# Fitting a nanobody to an Escherichia coli sugar epimerase

A tryptophan set in a β-strand is the landmark of this site on dTDP-4-dehydrorhamnose 3,5-epimerase from Escherichia coli. Around it, the strands carry largely hydrophobic side chains, with several acidic residues in the adjoining loops.

Target sequence: MNVIRTEIEDVLILEPRVFGDDRGFFYESFNQSAFEHILGYPVSFVQDNHSRSSKNVLRGLHFQRGEYAQDKLVRCTHGAVFDVAVDIRPNSVSFGKWVGVLLSADNKQQLWIPKGFAHGFLVLSDIAEFQYKTTNYYHPESDCGICWNDERIAIDWPQTSGLILSPKDERLFTLDELIRLKLIA

Starting nanobody: EVQLVESGGGVVQPGGSLRLSCAASGFTFSDFLMSWVRQAPGKGPEWVSSIFADGSTTLYADSVKGRFTISRDNSKNTLYLQMNSLRPEDTALYYCAKEPILSPGGKYSSQGTLVTVSS

This is the structural model for those sequences.
């Protein structure tokens, strides 16, 4: 397992060791002991999620507030997505900054997104299947989001027209609105 | 040590063509998805195109789709970008990337290759 640091120190790219021959490939997509060794602290994943989405679908930016906050370990198992983590930790030197990573079935990379980050992705291929582990259960009262095109965060999405969002994701607040409402720092 | 060296940039009129190359060393090139990223002056990095390790799948930003073609030659450890019907908004420093990580203020360690489209 190779670890690649991003511009935001706590957001990590994990690159598995892949073993292959003319029948196909094998790799450990998750190993608890190896993962905790990389992080330097224990992590307990309690829920796995799986989605399938078509090209130009954008999901995000999502987080859960307070005691129901989630860490996420995310990966793309079919196709390719542009995956984004946005730092919304109070008092972070990188508050409002983002990292975008191309995750694909081909590169098999995974992104570690700690608590205090908002998460979203844009599907680049015709179909993408996206899988992730979370450290806390879905909690509807804590579920929040930031609009995908927030001007303060200013994510450089590879596409900004023709996007397909859920009605909920189309109506998310801006970062400044969330701050004013005391839903973020 | 991973090394990526871009070349093929230059000054061209709108509607013109250029072909960029990226020579790769220090890793097993044929095992990795490769990408082109560009950065216009005063702007953040913009993903342009990606190609799967075996060349089977190509992905393009909508801004370049139908005009640009990504390709690779795994026997020569080389990534290519054929750019046709160039527009002034394509003016940027172009980088190839083994790991296309984008962030505000993020920078690539290679020099890139400059493409200038002006009349």
């Amino acid at each position: 397992m190779n670890v690649i640091r991003t511009e935001i120190e706590d957001v990590l790219i994990l690159e598995p060791r892949v073993f292959g021959d003319d029948r196909g490939f094998f790799y450990e997509s998750f190993n608890q002991s190896a993962f905790e060794h990389i992080l330097g602290y224990p992590v307990s994943f309690v829920q796995d999620n799986h989605s399938r989405s078509s090209k130009n679908v954008l999901r995000g930016l999502h987080f859960q507030r307070g005691e129901y906050a989630q860490d996420k370990l995310v990966r793309c198992t079919h196709g390719a997505v542009f995956d984004v983590a946005v730092d919304i930790r109070p008092n972070s030197v990188s508050f409002g900054k983002w990292v975008g990573v191309l995750l694909s079935a081909d590169n098999k990379q995974q992104l570690w997104i700690p608590k205090g980050f908002a998460h979203g992705f844009l599907v680049l291929s015709d179909i993408a299947e996206f899988q992730y582990k979370t450290t806390n259960y879905y909690h509807p009262e804590s579920d929040c989001g930031i609009c995908w095109n927030d001007e303060r965060i200013a994510i450089d999405w590879p596409q900004t027209s023709g996007l397909i969002l859920s009605p909920k994701d189309e109506r998310l607040f801006t970062l400044d609105e969330l701050i004013r409402l005391k839903l973020i720092a | 040590e991973v090394q990526l060296v871009e070349s093929g940039g230059g000054v061209v009129q709108p509607g013109g063509s250029l072909r960029l190359s990226c020579a790769a060393s220090g890793f097993t090139f044929s095992d990795f998805l490769m990408s082109w990223v560009r950065q216009a002056p005063g702007k953040g990095p913009e993903w342009v195109s990606s190609i799967f390790a075996d060349g089977s799948t190509t992905l393009y930003a909508d801004s370049v789709k139908g005009r640009f073609t990504i390709s690779r030659d795994n026997s020569k450890n080389t990534l290519y970008l054929q750019m046709n019907s160039l527009r002034p908004e394509d003016t940027a420093l172009y980088y190839c990337a083994k790991e296309p990580i984008l962030s505000p203020g993020g920078k690539y360690s290679s020099q890139g290759t400059l493409v200038t489209v002006s009349s």

Numbering runs sequentially along each chain, with no antibody scheme. At the start, the binder's CDR3 lies against target Trp98 through Leu102, its CDR2 meets target Asp106, and its Trp47 and Leu59 cover target Leu124.

All structures here are predicted, and each outcome comes from comparing computed interfaces, with nothing measured. Every variant makes one change to the baseline, the best design so far.

## 1. Binder Pro104

Changing proline 104 to serine slightly improves the modelled interface, and the serine is kept. Proline only rests against target Trp98, whereas serine hydrogen-bonds to it through both backbone and side chain, and also touches target Lys97. Proline has no amide hydrogen, so the gain plausibly comes from letting the loop pair with the target strand.

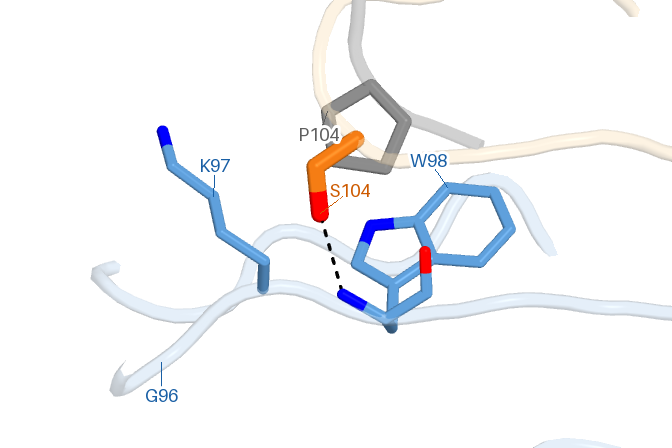
Proline 104 to serine beside target Gly96, Lys97 and Trp98, with the old side chain gray, the new one orange and target residues blue. Here and below, any dashes link polar atoms that lie close in one sampled model; the description keeps to bonds found in a majority of the models.

## 2. Binder Ala53

Alanine 53 to serine is computed to be favorable and joins the baseline. The backbone hydrogen bond to target Asp106 persists, and the new hydroxyl bonds to the same residue. A small donor is a natural partner for a carboxylate.

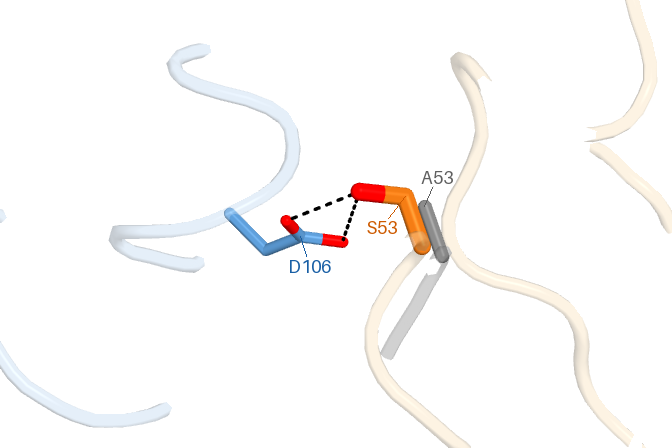
Alanine 53 to serine, with target Asp106.

## 3. Binder Ser103

With serine 103 to leucine, predicted binding is essentially unchanged, so serine stays. The hydrogen bond to target Glu7 gives way to contact with target Phe82 and backbone pairing with Gly100. The pose also shifts, and binder Ile101 leaves target Ile13, so gains and losses may cancel.

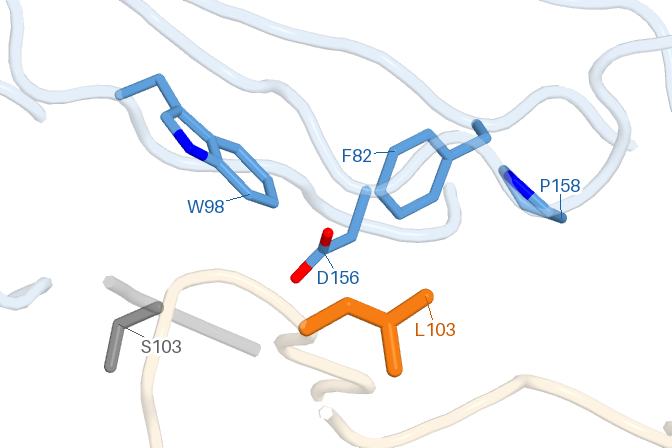
Serine 103 to leucine near target Phe82 and Trp98, with the old binder superimposed on the new pose.

## 4. Binder Ser104

On changing serine 104 to phenylalanine, the modelled interface deteriorates. The ring reaches target Ile8 and Ser94, and backbone pairing with target Trp98 survives, but the hydroxyl's hydrogen bonds are gone. The extra nonpolar contact apparently cannot replace them.

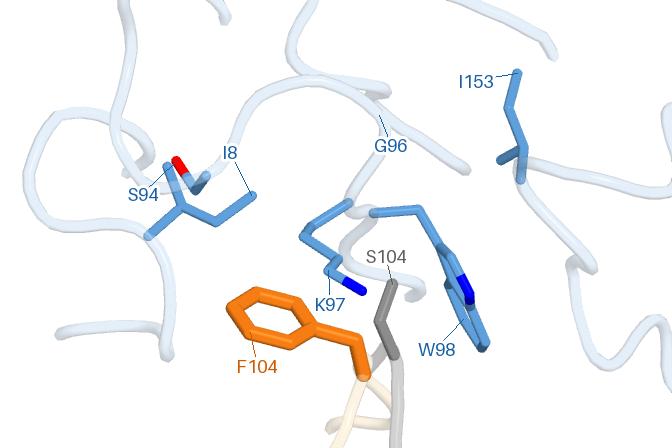
Serine 104 to phenylalanine among target Ile8, Ser94, Lys97 and Trp98.

## 5. Binder Leu102

Leucine 102 to methionine probably reduces predicted binding. Both residues sit against target Phe82 and Trp98 and pair with the backbone of Gly100, so the local contacts do not explain the difference. A branched, less flexible side chain may suit this aromatic patch better.

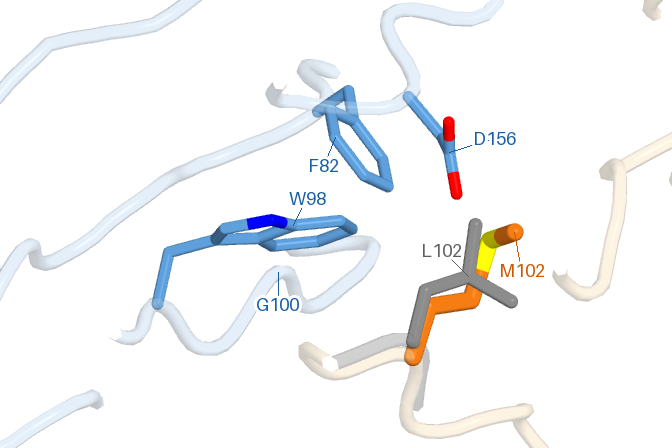
Leucine 102 to methionine, with target Phe82, Trp98 and Gly100.

## 6. Binder Phe32

Phenylalanine 32 to lysine is computed to be about neutral and is not adopted. The ring only grazes target Glu15 and Asp106, while lysine forms a salt bridge with Glu15. At the edge of an interface, such a pair often does little more than repay the cost of displacing water.

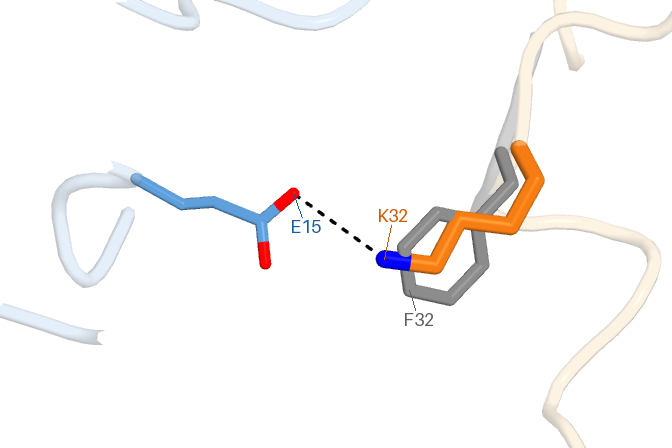
Phenylalanine 32 to lysine beside target Glu15.

## 7. Binder Glu99

Changing glutamate 99 to methionine reduces predicted binding. It removes a negative charge near target Glu15 and makes contact with target Ile4, but gives up a hydrogen bond to target Gln109. Further along the loop, binder Leu102 loses contact with target Trp98, and binder Ser104 with target Lys97. These losses may outweigh the relief from repulsion.

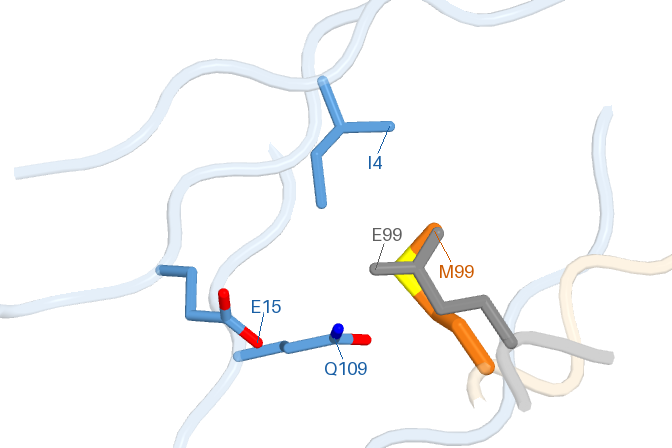
Glutamate 99 to methionine among target Ile4, Glu15 and Gln109.

## 8. Binder Ile101

Isoleucine 101 to glutamine is computed to be unfavorable. The side chain leaves target Ile13 for Thr6. Although binder Pro100 gains a backbone hydrogen bond with target Leu102, the lost hydrophobic contact seems to matter more.

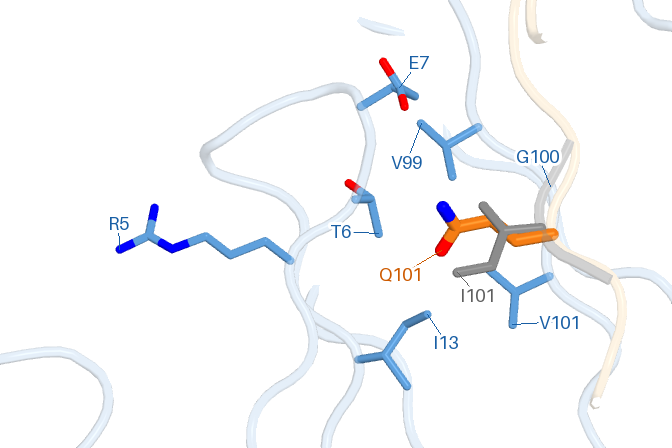
Isoleucine 101 to glutamine, with target Thr6, Ile13 and Val101.

## 9. Binder Leu33

Trimming leucine 33 to alanine makes the modelled interface deteriorate. Leucine spans target Leu102 and Asp106, whereas alanine offers only a backbone hydrogen bond to Asp106. In this baseline, a methyl group probably leaves the target leucine too poorly covered.

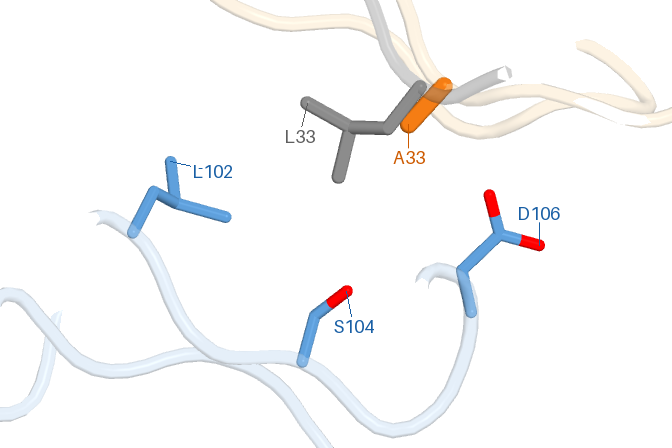
Leucine 33 to alanine near target Leu102, Ser104 and Asp106.

## 10. Binder Ser53

Serine 53 to tyrosine sharply reduces predicted binding. The backbone still bonds to target Asp106, but a ring now leans on that residue in place of the side-chain hydrogen bond. Binder Phe52 slips off target Ser104, and binder Leu59 off target Ser125, suggesting that the bulk disturbs the neighboring contacts.

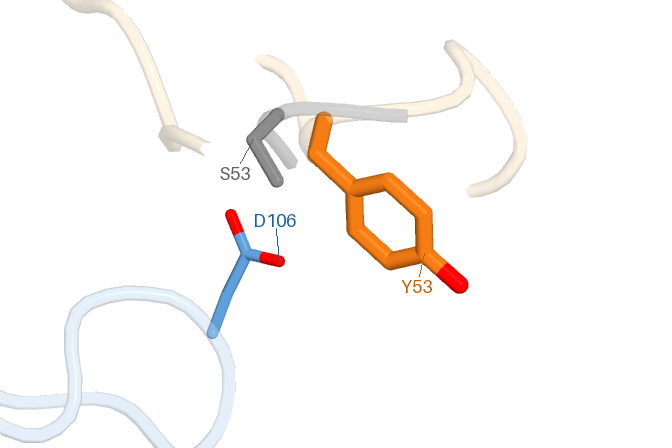
Serine 53 to tyrosine beside target Asp106.

## 11. Binder Ser104

The change from serine 104 to tyrosine is computed to be unfavorable. Tyrosine lies against target Ile8, Lys97 and Trp98 and keeps the backbone pairing, but its distant hydroxyl does not reproduce serine's bonds to Trp98. Together with the phenylalanine result, this argues for a small polar group close to the main chain.

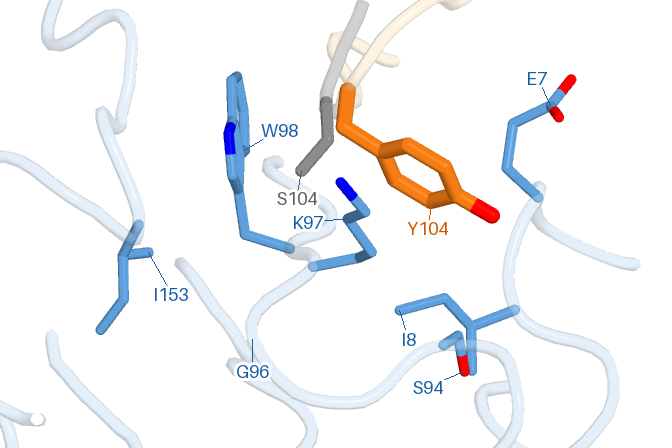
Serine 104 to tyrosine among target Ile8, Lys97 and Trp98.

## 12. Binder Leu33

With leucine 33 to arginine, the modelled interface deteriorates severely. The binder can no longer be placed reliably, so its new contacts cannot be read. A long, charged side chain is presumably hard to accommodate where leucine meets target Leu102, even with target Asp106 nearby.

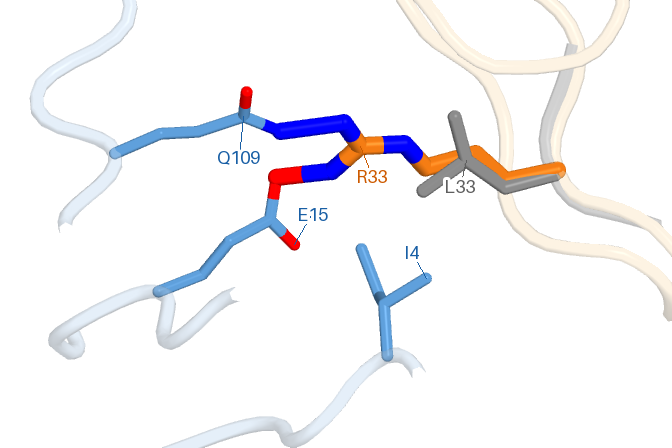
Leucine 33 to arginine, with target Ile4, Glu15 and Gln109 and the old binder overlaid on the new pose.

## 13. Binder Leu59

Leucine 59 to asparagine greatly reduces predicted binding and leaves the pose uncertain. In the baseline, leucine nestles against target Leu124 and Ser125. Asparagine is similar in size but polar, which points to a need for hydrophobic contact here.

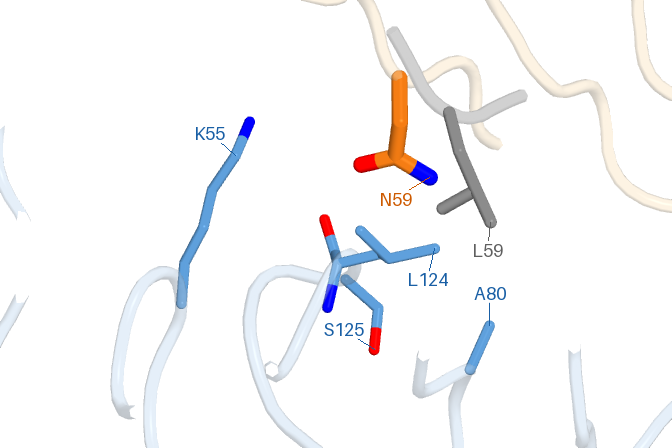
Leucine 59 to asparagine near target Leu124 and Ser125.

## 14. Binder Phe52

Enlarging phenylalanine 52 to tryptophan leaves predicted binding about the same, and phenylalanine is retained. The indole keeps the contacts with target Ser104 and Asp106 and extends to Gly79 and Ala80. There is room for it, but the smaller ring seems sufficient.

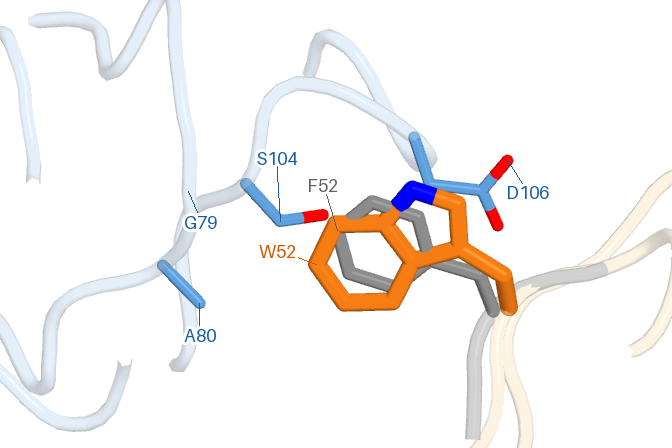
Phenylalanine 52 to tryptophan, with target Gly79, Ala80, Ser104 and Asp106.

## 15. Binder Ser35

Serine 35 to tyrosine is unfavorable in the model. Serine scarcely reaches target Leu102, while tyrosine settles against it. However, binder Leu33 loses contact with target Asp106, and binder Asp54 comes close to that same negative charge. Making room for the ring may cost more than it returns.

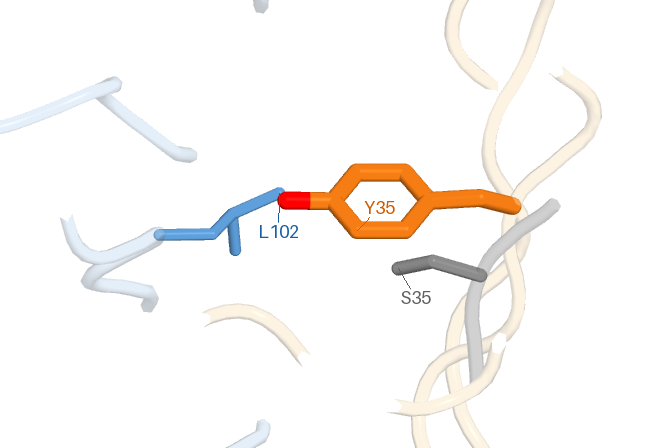
Serine 35 to tyrosine beside target Leu102.

## 16. Binder Phe52

Changing phenylalanine 52 to asparagine causes a large drop in predicted binding. No trustworthy pose emerges to explain it. A small amide probably cannot replace the broad face that the ring presents to target Ser104 and Asp106.

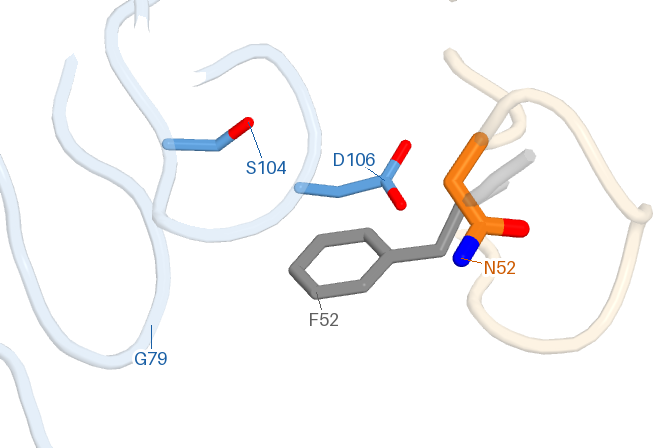
Phenylalanine 52 to asparagine near target Gly79, Ser104 and Asp106.

## 17. Binder Phe52

Phenylalanine 52 to histidine is computed to be strongly unfavorable, again with no dependable placement of the binder. Histidine is aromatic, but smaller and more polar. Since tryptophan is tolerated, the surface around target Ser104 appears to need a large, hydrophobic ring.

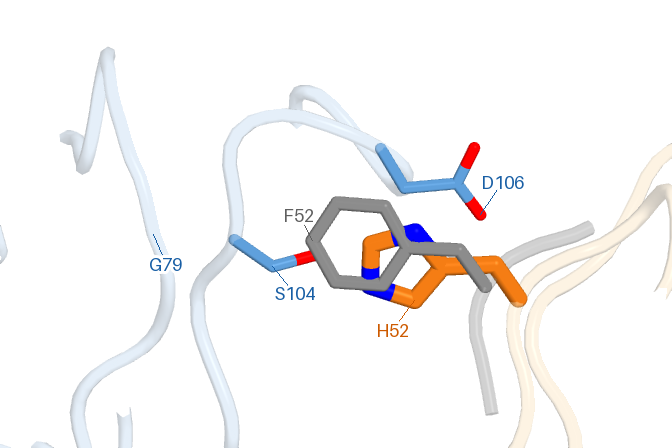
Phenylalanine 52 to histidine, with target Gly79, Ser104 and Asp106.

## 18. Binder Pro100

With proline 100 to leucine, the modelled interface improves, and this variant becomes the baseline. Both residues touch target Leu102, but leucine adds a hydrogen bond between the two backbones. It likely extends the loop's pairing along the target strand while keeping a hydrophobic side chain over it.

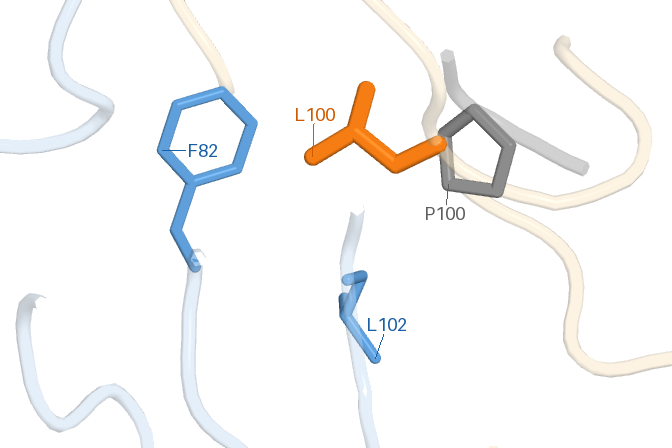
Proline 100 to leucine beside target Phe82 and Leu102.

## 19. Binder Leu33

Repeated on the new baseline, leucine 33 to alanine leaves predicted binding roughly unchanged and is not carried forward. Alanine loses the contact with target Leu102 and merely brushes Asp106. The only difference from variant 9 is binder Leu100, which may now hold the target leucine well enough to make binder Leu33 less important.

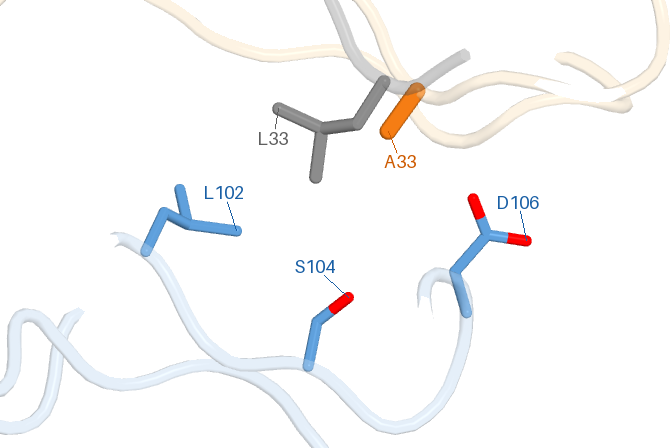
Leucine 33 to alanine, with target Leu102, Ser104 and Asp106.

## What the target wants

The best design is variant 18, which combines proline 104 to serine, alanine 53 to serine and proline 100 to leucine. Its interface is confidently modelled, and its predicted binding is greatly improved over the start.

Final nanobody: EVQLVESGGGVVQPGGSLRLSCAASGFTFSDFLMSWVRQAPGKGPEWVSSIFSDGSTTLYADSVKGRFTISRDNSKNTLYLQMNSLRPEDTALYYCAKELILSSGGKYSSQGTLVTVSS

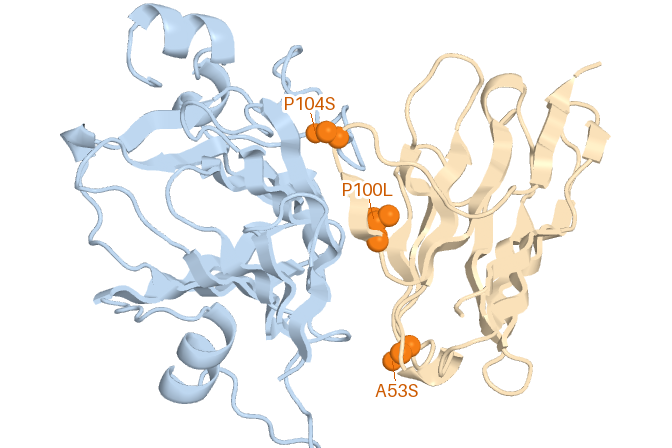
The final complex, with the target pale blue, the binder pale orange and the side chains that differ from the start as orange spheres.

The predictions favor a CDR3 that pairs with the target's strand, through backbone hydrogen bonds from binder Leu100, Leu102 and Ser104 to target Leu102, Gly100 and Trp98, respectively. Leucine does better than proline at binder position 100, and serine does better than proline or the aromatic rings tried at 104. Branched hydrophobic side chains complete the fit, with binder Ile101 against target Ile13 and binder Leu102 against target Phe82 and Trp98. Binder Glu99 is preferred to methionine despite its acidic neighbor.

Elsewhere on the binder, the models favor a large hydrophobic ring at 52, a small hydrogen-bond donor at 53 facing target Asp106, and a nonpolar side chain at 59 over target Leu124. They disfavor polar replacements at 52, 59 and 101, arginine at 33, and tyrosine's bulk at 35 or 53. Added contacts alone, whether a peripheral salt bridge or a wider ring, bring no reliable gain in predicted binding.